A tyrosine on a surface loop marks this site, with charged side chains nearby. The target is a tetrapod B30.2/SPRY domain-containing protein, and the binder is a nanobody. All structures and changes in binding here are computed, and none is confirmed by measurement.

Target: MLLTDSVTLSPVNVTLDPATAQSNLILSEDRKSVRHGDKRQELADNPGRFEPYVIVLGAEEFTGGRHYWEVEVGKKPEWTLGVCRESVRRKGSISVTSENGYFVVCLRDGEKYWARTSPLTPLPVRVRPSRVGIFLDYEAGEISFYNVTDRSHLFTFTDTFSEMLRPYFSPCLNEGGKNADPLIICPVPEKA

Starting nanobody: QVQLQESGGGLVQAGGSLRLSCTASGRTFSIIAMGWFRQAPGKEREFVATVSRSGSLIDYADSVKGRFTISRDNAKNTVYLQMNSLKPEDTAVYYCAATRGSLGVDVEDYHYWGQGTQVTVSS

The two are predicted to dock like this:
């Protein structure tokens, strides 16, 4: 199913939740962008903060309905985006897969796209996305991913949701500066 | 292109210790983290430990915390796994792995792999 007007008619204004952000992550003042910094910040050790994996959640808490948001990935060679359960493990040994409550798509090594199922599902991406659209239909149990650049469908997770879901962001490590650009949450125009 | 070579495996009695080594060669400047996985007969390859290039980000599988220690000597392009208080359940082929992109616990997060070294823990 291609990215259509019916999907984009459910926009949500996502912002990042700094209380969940791993200690090296740098969030903009408006909570709309995240990048990996080289220096660990001195932050409160919240139970909900991810460590050591470079993850931050959106502040929005979904328990129903249809929701759509877009993330600018630009030319980043590494990123992970999607939705996760509120109950996911925050500290240590985190396997980011749908079996463990993470419904995410990733780019690795500049060219390898995966949906993080168990086992991982390779995605045959033809046009490199600069912007990714994420659509949650909670009652249908569907989380769909779109390449906004060419409006193509990337992947749809299907599951039965029974707990709160949150937007998920990982800019991945920036080491060497090659992956230093931020992930940026984009406004989705409202219908006039 | 990176090559990884493990050493230090062998047979040890329960309660004993072993130290594994993995030396990286080739284009090692691109590696941002190295780690260890293991595979017992009939099981999937599972995460054991990982360490970032700087040494500041370290993680362990729950099953080995407190018994295993990962460390890194960047001058030698070598990562070590000190395995103490070994149990028969630790018996597996241990694989060194390296990544260019992300720190993770899944096999797919790692780009380069060694050939493996056998660790056998007898009762």
């Amino acid at each position: 199913m291609l990215l259509t007007d019916s999907v984009t008619l459910s926009p949500v204004n996502v912002t990042l939740d700094p209380a969940t952000a791993q200690s090296n992550l740098i969030l903009s003042e408006d909570r709309k962008s995240v990048r990996h910094g080289d220096k660990r910040q001195e932050l409160a050790d919240n139970p909900g903060r991810f460590e050591p994996y470079v993850i931050v959640l959106g502040a929005e808490e979904f328990t129903g309905g249809r929701h759509y948001w877009e993330v600018e990935v630009g030319k980043k060679p590494e990123w992970t985006l999607g939705v996760c359960r509120e109950s996911v493990r925050r500290k240590g040994s985190i396997s980011v897969t749908s079996e463990n409550g993470y419904f995410v798509v990733c780019l690795r090594d500049g060219e390898k796209y995966w949906a993080r199922t168990s086992p991982l599902t390779p995605l045959p991406v033809r046009v490199r996305p600069s912007r990714v659209g994420i659509f949650l239909d909670y009652e249908a149990g569907e989380i769909s991913f779109y390449n906004v650049t060419d409006r193509s469908h990337l992947f749809t997770f299907t599951d039965t949701f029974s707990e709160m879901l949150r937007p998920y962001f990982s800019p991945c490590l920036n080491e060497g500066g090659k992956n230093a650009d931020p992930l940026i949450i984009c406004p989705v125009p409202e219908k006039a | 292109q990176v090559q990884l070579q493990e050493s230090g495996g062998g047979l040890v009695q329960a309660g004993g210790s072993l130290r594994l080594s993995c030396t990286a060669s080739g284009r090692t400047f691109s590696i941002i983290a190295m780690g260890w996985f293991r595979q017992a007969p009939g099981k999937e390859r599972e995460f054991v430990a990982t360490v970032s290039r700087s040494g500041s980000l370290i993680d362990y599988a729950d099953s080995v915390k407190g018994r295993f220690t990962i460390s890194r000597d960047n001058a030698k392009n070598t990562v070590y796994l000190q395995m103490n208080s070994l149990k028969p359940e630790d018996t597996a082929v241990y694989y060194c792995a390296a990544t260019r992109g992300s720190l993770g616990v899944d096999v797919e997060d790692y780009h380069y792999w060694g050939q493996g070294t056998q660790v056998t823990v007898s009762s």

Numbering runs sequentially along each chain, not by an antibody scheme. The tyrosine is target Tyr53, which meets the binder's CDR2 and CDR3 loops. Every swap is in the binder, and each variant is made from and compared with the current lead, initially the starting nanobody.

Problem. In CDR3, glycine 104 grazes target Tyr53, valine 105 rests on Tyr53 and Ser93 through Ser95, and aspartate 106 bonds to Ser95 and Arg116. True or false: swapping them to tryptophan, leucine and serine, respectively, is predicted to favor binding.

Solution. False; it is predicted to disfavor binding. No reliable pose emerges. Added bulk or the lost negative charge could be responsible.

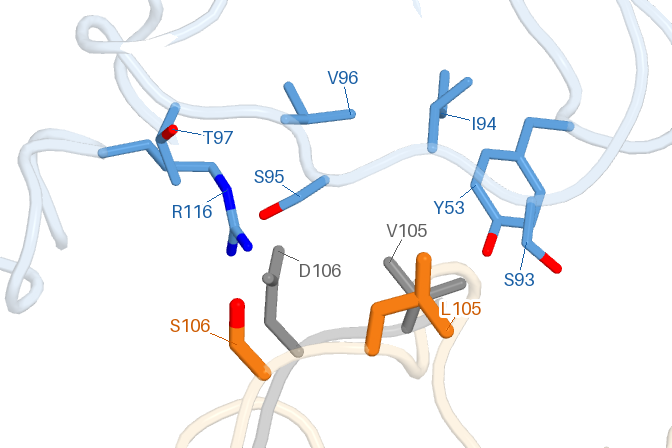
Valine 105 to leucine and aspartate 106 to serine near target Tyr53, Ser95 and Arg116, with old side chains gray, new ones orange and target residues blue. These views use one predicted model apiece and draw its polar contacts as dashes; the text follows the consensus of the predictions, so the two can differ.

Problem. CDR2 aspartate 59 lies against target Pro52, Tyr53 and Gly92, hydrogen bonding to Tyr53 and the Ser93 backbone. CDR3 aspartate 109 pairs with target Arg108 and Arg116. Do aspartate 59 to glutamine and aspartate 109 to histidine strengthen or weaken the modelled complex?

Solution. They weaken it greatly, leaving its geometry uncertain. Both remove carboxylates from hydrogen bond donors, a likely cost, though their shares cannot be separated.

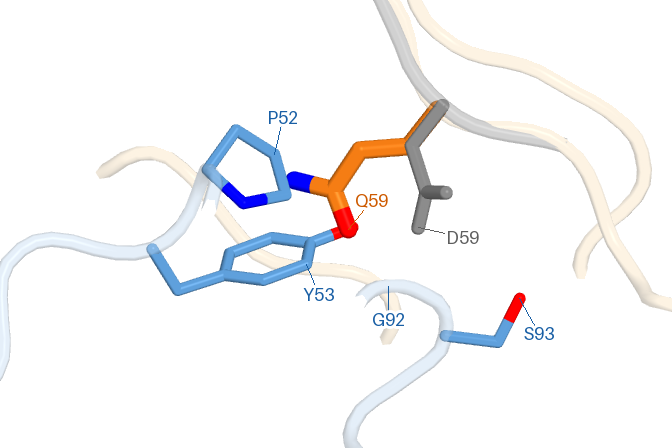
Aspartate 59 to glutamine near target Tyr53 and Ser93, with the variant overlaid on the earlier pose.

Problem. CDR3 glycine 101 brushes target Glu78, Cys172 and Leu173. Would glycine 101 to asparagine, with aspartate 59 to tyrosine and valine 105 to threonine around target Tyr53, change predicted binding?

Solution. Yes, it becomes much weaker, with no dependable pose. A ring may crowd position 59, and threonine puts a hydroxyl where a methyl packed.

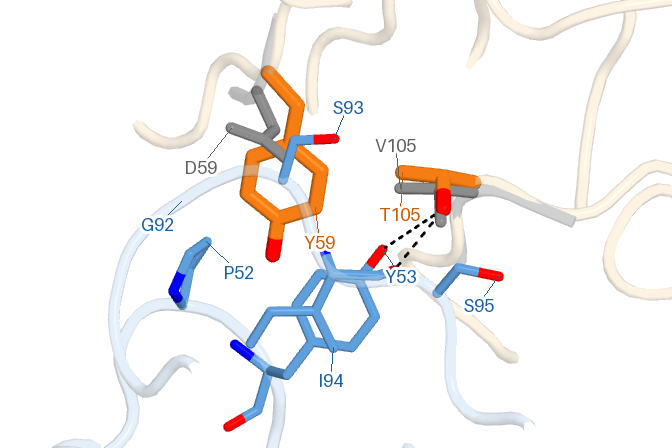
Aspartate 59 to tyrosine and valine 105 to threonine near target Tyr53 and Ser93.

Problem. True or false: glycine 101 to histidine alone, at that light contact near target Glu78, is predicted to favor binding.

Solution. True, by a large margin. The histidine leans on target Arg108 and hydrogen bonds to target Asp109, probably supplying a grip that glycine lacks. This variant becomes the current lead.

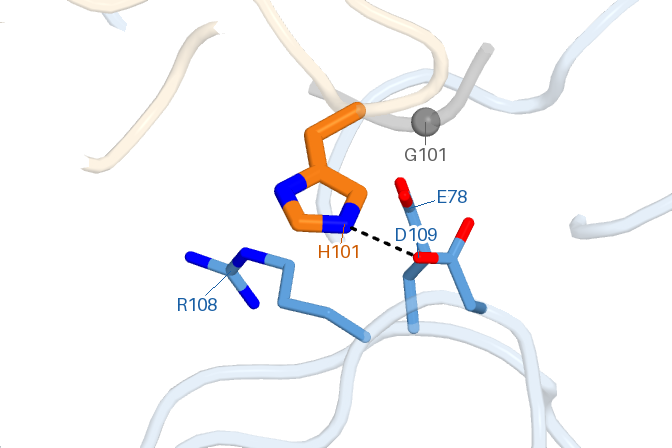
Glycine 101 to histidine among target Glu78, Arg108 and Asp109.

Problem. CDR2 leucine 57 rests on target Pro52, and CDR3 arginine 100 forms a salt bridge with target Asp109, near Lys112. Do leucine 57 to isoleucine and arginine 100 to serine strengthen or weaken the modelled complex?

Solution. They weaken it sharply, and no trustworthy pose remains. Serine cannot form the salt bridge, though isoleucine's different branching may also matter.

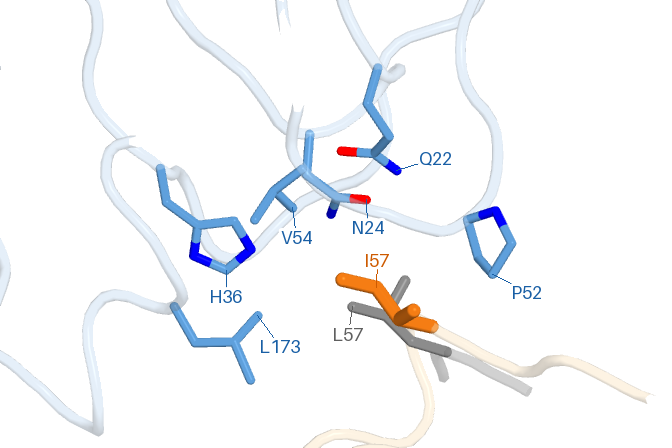
Leucine 57 to isoleucine near target Pro52 and Leu173.

Problem. CDR2 arginine 53 has no lasting contact. In CDR3, leucine 103 touches target Tyr53 and histidine 111 hydrogen bonds to target Asp109. Would arginine 53 to lysine, leucine 103 to methionine and histidine 111 to aspartate change predicted binding?

Solution. No, essentially not. Methionine keeps the greasy contact with the tyrosine, while the lysine and aspartate find no steady partner. The current lead stays.

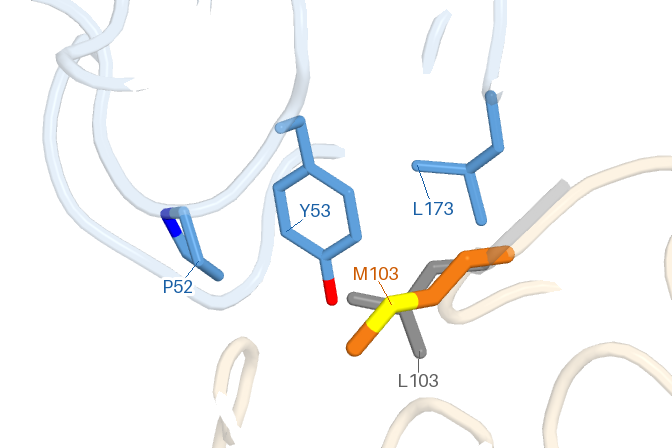
Leucine 103 to methionine beside target Pro52, Tyr53 and Leu173.

Problem. Histidine 101 still touches target Arg108 and Asp109. True or false: histidine 101 to glycine, again with leucine 103 to methionine and histidine 111 to aspartate, is predicted to favor binding.

Solution. True, and all three swaps carry forward. Methionine stays on target Tyr53, aspartate approaches target Lys112, and binder Leu57 and Ser102 gain packing against target Leu173 and Arg108, respectively. The histidine's benefit seems to depend on its neighbors, perhaps because it and the new aspartate suit different loop shapes.

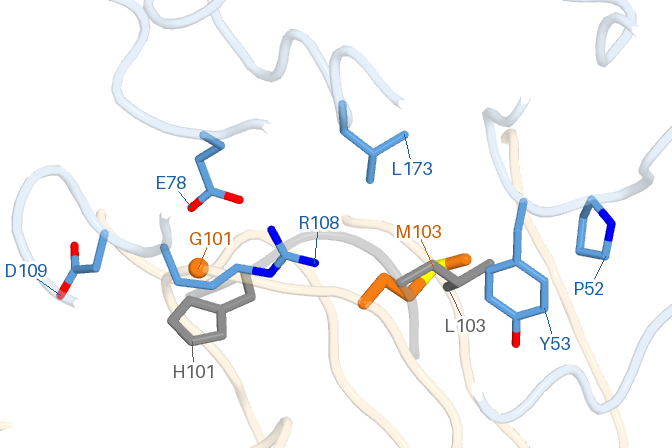
Histidine 101 to glycine and leucine 103 to methionine near target Arg108 and Tyr53.

Problem. Arginine 53 now skims target Glu175, leucine 57 touches Pro52 and Leu173, and glycine 101 skims Glu78 and Arg108. Do arginine 53 to phenylalanine, leucine 57 to phenylalanine and glycine 101 to tyrosine strengthen or weaken the modelled complex?

Solution. They weaken it severely. The binder cannot be placed with confidence, so crowding by the new rings is only a guess.

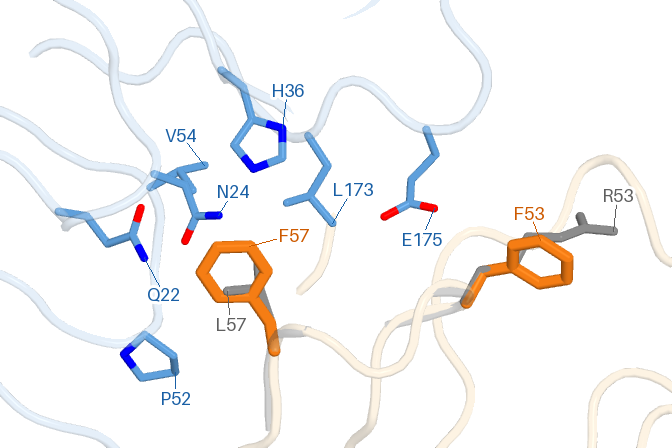
Leucine 57 and arginine 53, each to phenylalanine, near target Pro52 and Glu175, with the variant overlaid on the earlier pose.

Problem. Would arginine 53 to proline, beside target Glu175, and aspartate 59 to serine, beside target Tyr53 and Ser93, change predicted binding?

Solution. Yes, it becomes far weaker. Serine keeps the hydrogen bond to Tyr53 but loses Gly92 and the Ser93 backbone, and binder Tyr60 also lets go of Ser93. Serine is probably too short, and proline may distort CDR2.

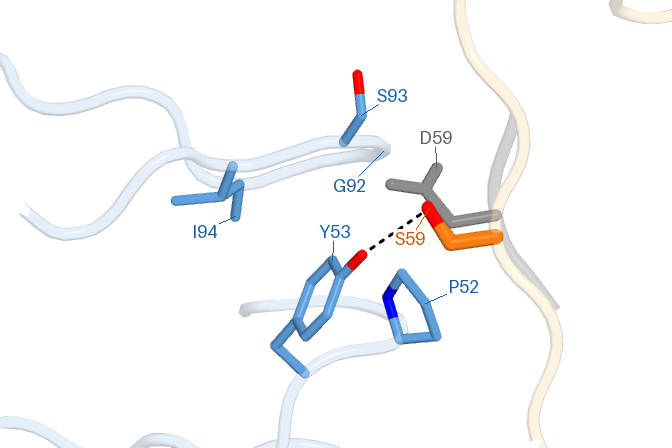
Aspartate 59 to serine beside target Tyr53, Gly92 and Ser93.

Problem. CDR3 serine 102 hydrogen bonds to target Arg108, and aspartate 106 holds Ser95 and Arg116. True or false: swapping both to tyrosine is predicted to favor binding.

Solution. False; it is predicted to disfavor binding heavily, and no credible pose results. Large rings probably fit poorly where short polar groups reach their partners.

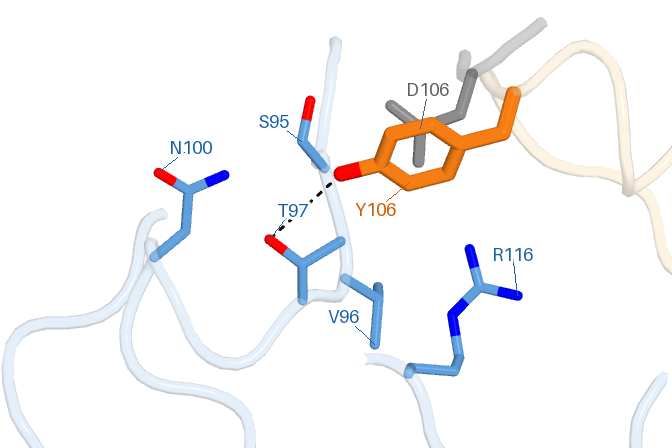
Aspartate 106 to tyrosine near target Ser95 and Arg116.

Problem. Arginine 100 both packs and pairs with target Asp109, while glycine 101 scarcely meets Glu78 and Arg108. Do arginine 100 to lysine and glycine 101 to valine strengthen or weaken the modelled complex?

Solution. They weaken it. Lysine keeps the salt bridge without the packing. Valine touches all three target residues, but binder Ser102 loses its packing against Arg108. A greasy side chain may sit badly among these charges.

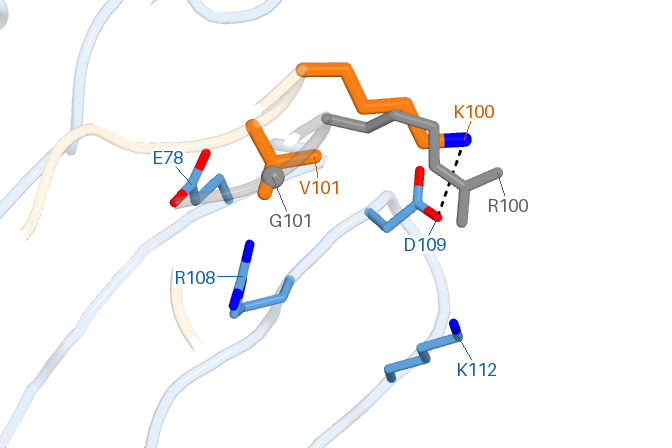
Arginine 100 to lysine and glycine 101 to valine near target Glu78, Arg108 and Asp109.

Problem. CDR2 serine 54 lightly touches target Glu175, and aspartate 111 lightly touches target Lys112. Would serine 54 to glycine and aspartate 111 to histidine change predicted binding?

Solution. Yes, it becomes much weaker, although histidine hydrogen bonds to target Glu78 and packs against target Asp109. Glycine has no stable contact. Losing the negative charge near Lys112, or loosening CDR2, may outweigh the gains.

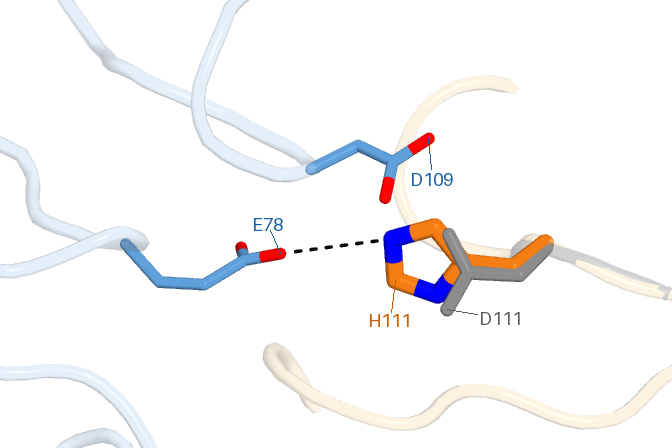
Aspartate 111 to histidine near target Glu78 and Asp109, with the old binder overlaid on the new pose.

Problem. In CDR2, serine 52 brushes target Leu173 and Glu175, and isoleucine 58 brushes Pro52. True or false: serine 52 to leucine and isoleucine 58 to proline, with glycine 101 to alanine near target Arg108, are predicted to favor binding.

Solution. False; they are predicted to disfavor it. Alanine packs against Arg108 and binder Ser102 gains hydrogen bonds, but leucine only grazes Leu173 and proline makes no lasting contact. Proline may strain the backbone just before binder Asp59.

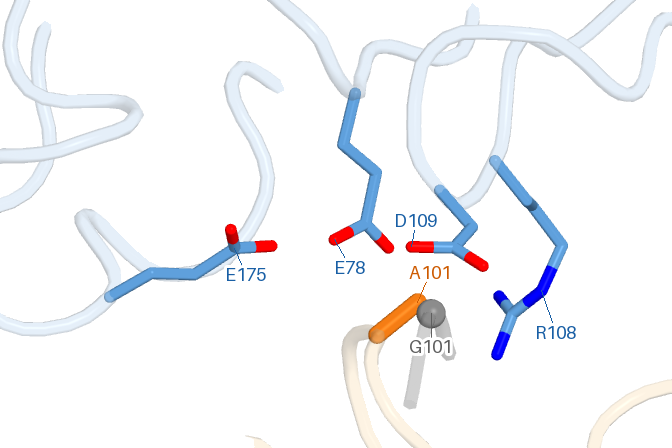
Glycine 101 to alanine near target Glu78 and Arg108.

Problem. CDR1 isoleucine 32 rests against target Glu175. Does isoleucine 32 to tyrosine strengthen or weaken the modelled complex?

Solution. It weakens it. Tyrosine finds no steady partner, and binder Leu57 leaves target Pro52. Binder Arg53 gains a salt bridge to Glu175, apparently too little to replace isoleucine's compact fit.

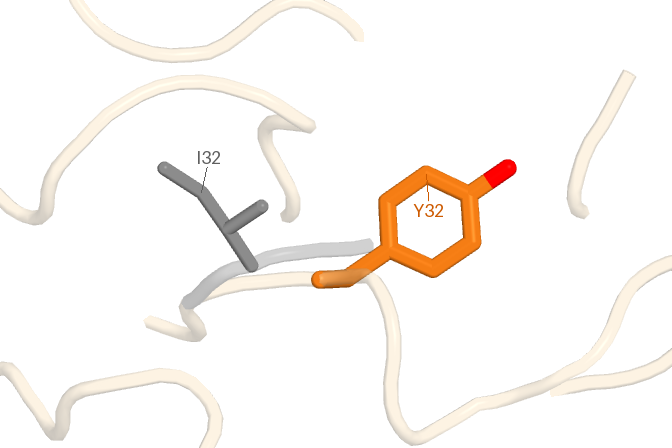
Isoleucine 32 to tyrosine, with the old binder overlaid on the new pose and no target residue close enough to draw.

Problem. Would arginine 53 to lysine alone, at its faint contact with target Glu175, change predicted binding?

Solution. No, it stays about the same, as does the current lead. Lysine keeps the charge and makes no regular contact, suggesting this side chain contributes little directly.

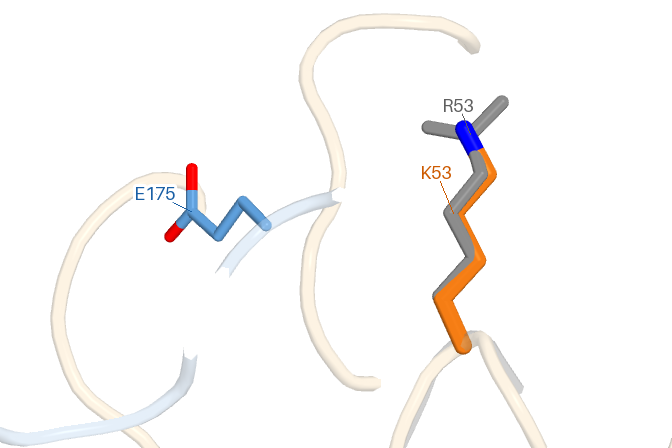
Arginine 53 to lysine near target Glu175.

Problem. Serine 52 lies at the edge of target Leu173 and Glu175, and glycine 104 at the edge of Tyr53. True or false: swapping both to threonine is predicted to favor binding.

Solution. True, and this variant becomes the current lead. Both threonines touch the target only lightly, but binder Thr99 now hydrogen bonds to target Arg108, and binder Ser102 to target Glu78. One or both branched side chains may help by steadying the loops.

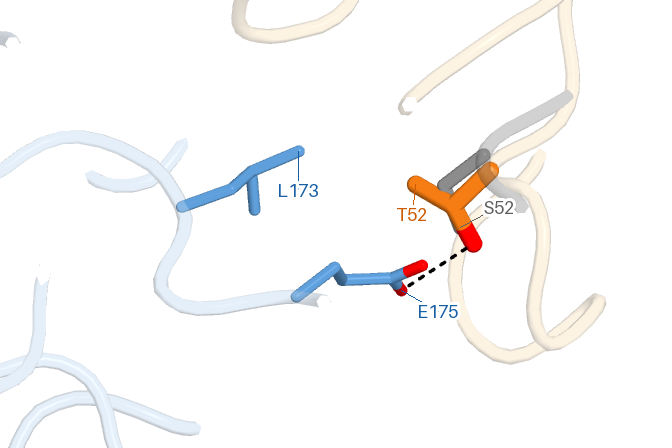
Serine 52 to threonine beside target Leu173 and Glu175.

Problem. Threonine 104 skims target Tyr53 and Arg108, arginine 53 skims Glu175, and aspartate 59 retains its bonds to Tyr53 and Ser93. Do threonine 104 to alanine, arginine 53 to glutamine and aspartate 59 to glutamine strengthen or weaken the modelled complex?

Solution. They weaken it greatly. Glutamine 59 still packs but makes neither hydrogen bond, and binder Met103 leaves target Pro52 and Tyr53. Position 59 is the likeliest cause, since every variant altering it fares badly, though it never changes alone.

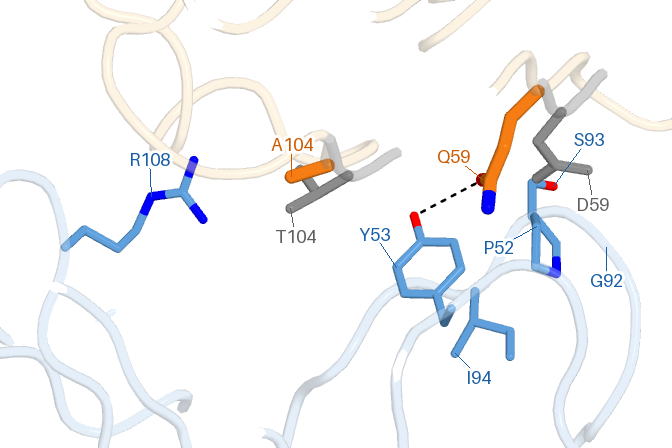
Aspartate 59 to glutamine and threonine 104 to alanine near target Tyr53, Ser93 and Arg108.

Problem. Isoleucine 58 grazes target Pro52, while aspartate 106 bonds to Ser95 and Arg116. Would isoleucine 58 to arginine and aspartate 106 to asparagine change predicted binding?

Solution. No, not appreciably, so the current lead stays. Arginine remains peripheral, and asparagine keeps the Ser95 hydrogen bond without the salt bridge. Shape and hydrogen bonding may matter more than charge at 106.

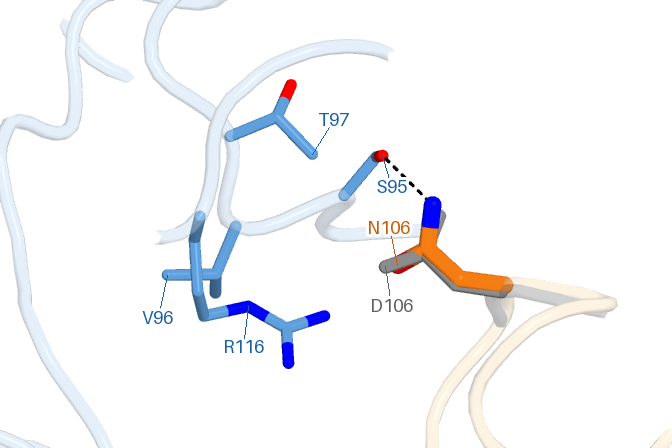
Aspartate 106 to asparagine near target Ser95 and Arg116.

The best design overall is the variant that adds the two threonines, with predicted binding far above the start and a confidently modelled interface. It carries serine 52 to threonine, leucine 103 to methionine, glycine 104 to threonine and histidine 111 to aspartate.

Final nanobody: QVQLQESGGGLVQAGGSLRLSCTASGRTFSIIAMGWFRQAPGKEREFVATVTRSGSLIDYADSVKGRFTISRDNAKNTVYLQMNSLKPEDTAVYYCAATRGSMTVDVEDYDYWGQGTQVTVSS

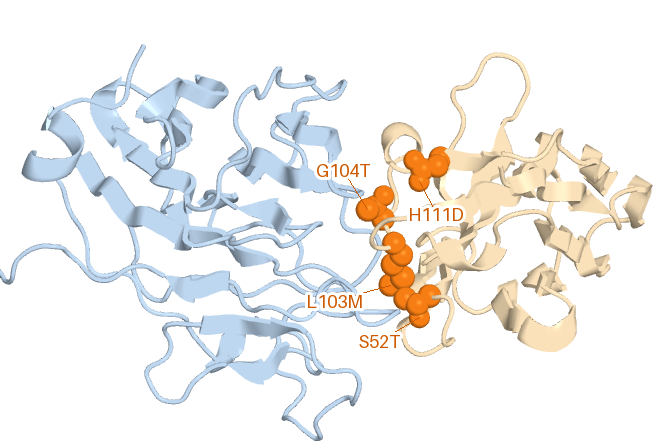
The whole final complex, with the target pale blue, the binder pale orange and side chains that differ from the start as orange spheres.

Around target Pro52, Tyr53 and Ser93 through Ser95, the predictions favor a hydrogen-bonding aspartate at binder position 59, with nonpolar Leu57, Met103 and Val105. Binder Ile32 and Ser54 meet target Glu175, and small, polar Ser102 bonds to target Glu78, Arg108 and Leu173. Charges are best matched: binder Asp62 to target Arg89, binder Arg100 to target Asp109, binder Asp109 to target Arg108 and Arg116, and binder Asp111 to target Lys112. Binder position 106 accepts aspartate or asparagine facing target Ser95. Threonines at 52 and 104 are favored as a pair, and position 101 suits histidine in the starting loop but glycine alongside Met103 and Asp111.

The predictions argue against tyrosine at binder position 32 and, from combined swaps only, against replacing Asp59, putting proline in CDR2, or adding large aromatic rings at these contacts.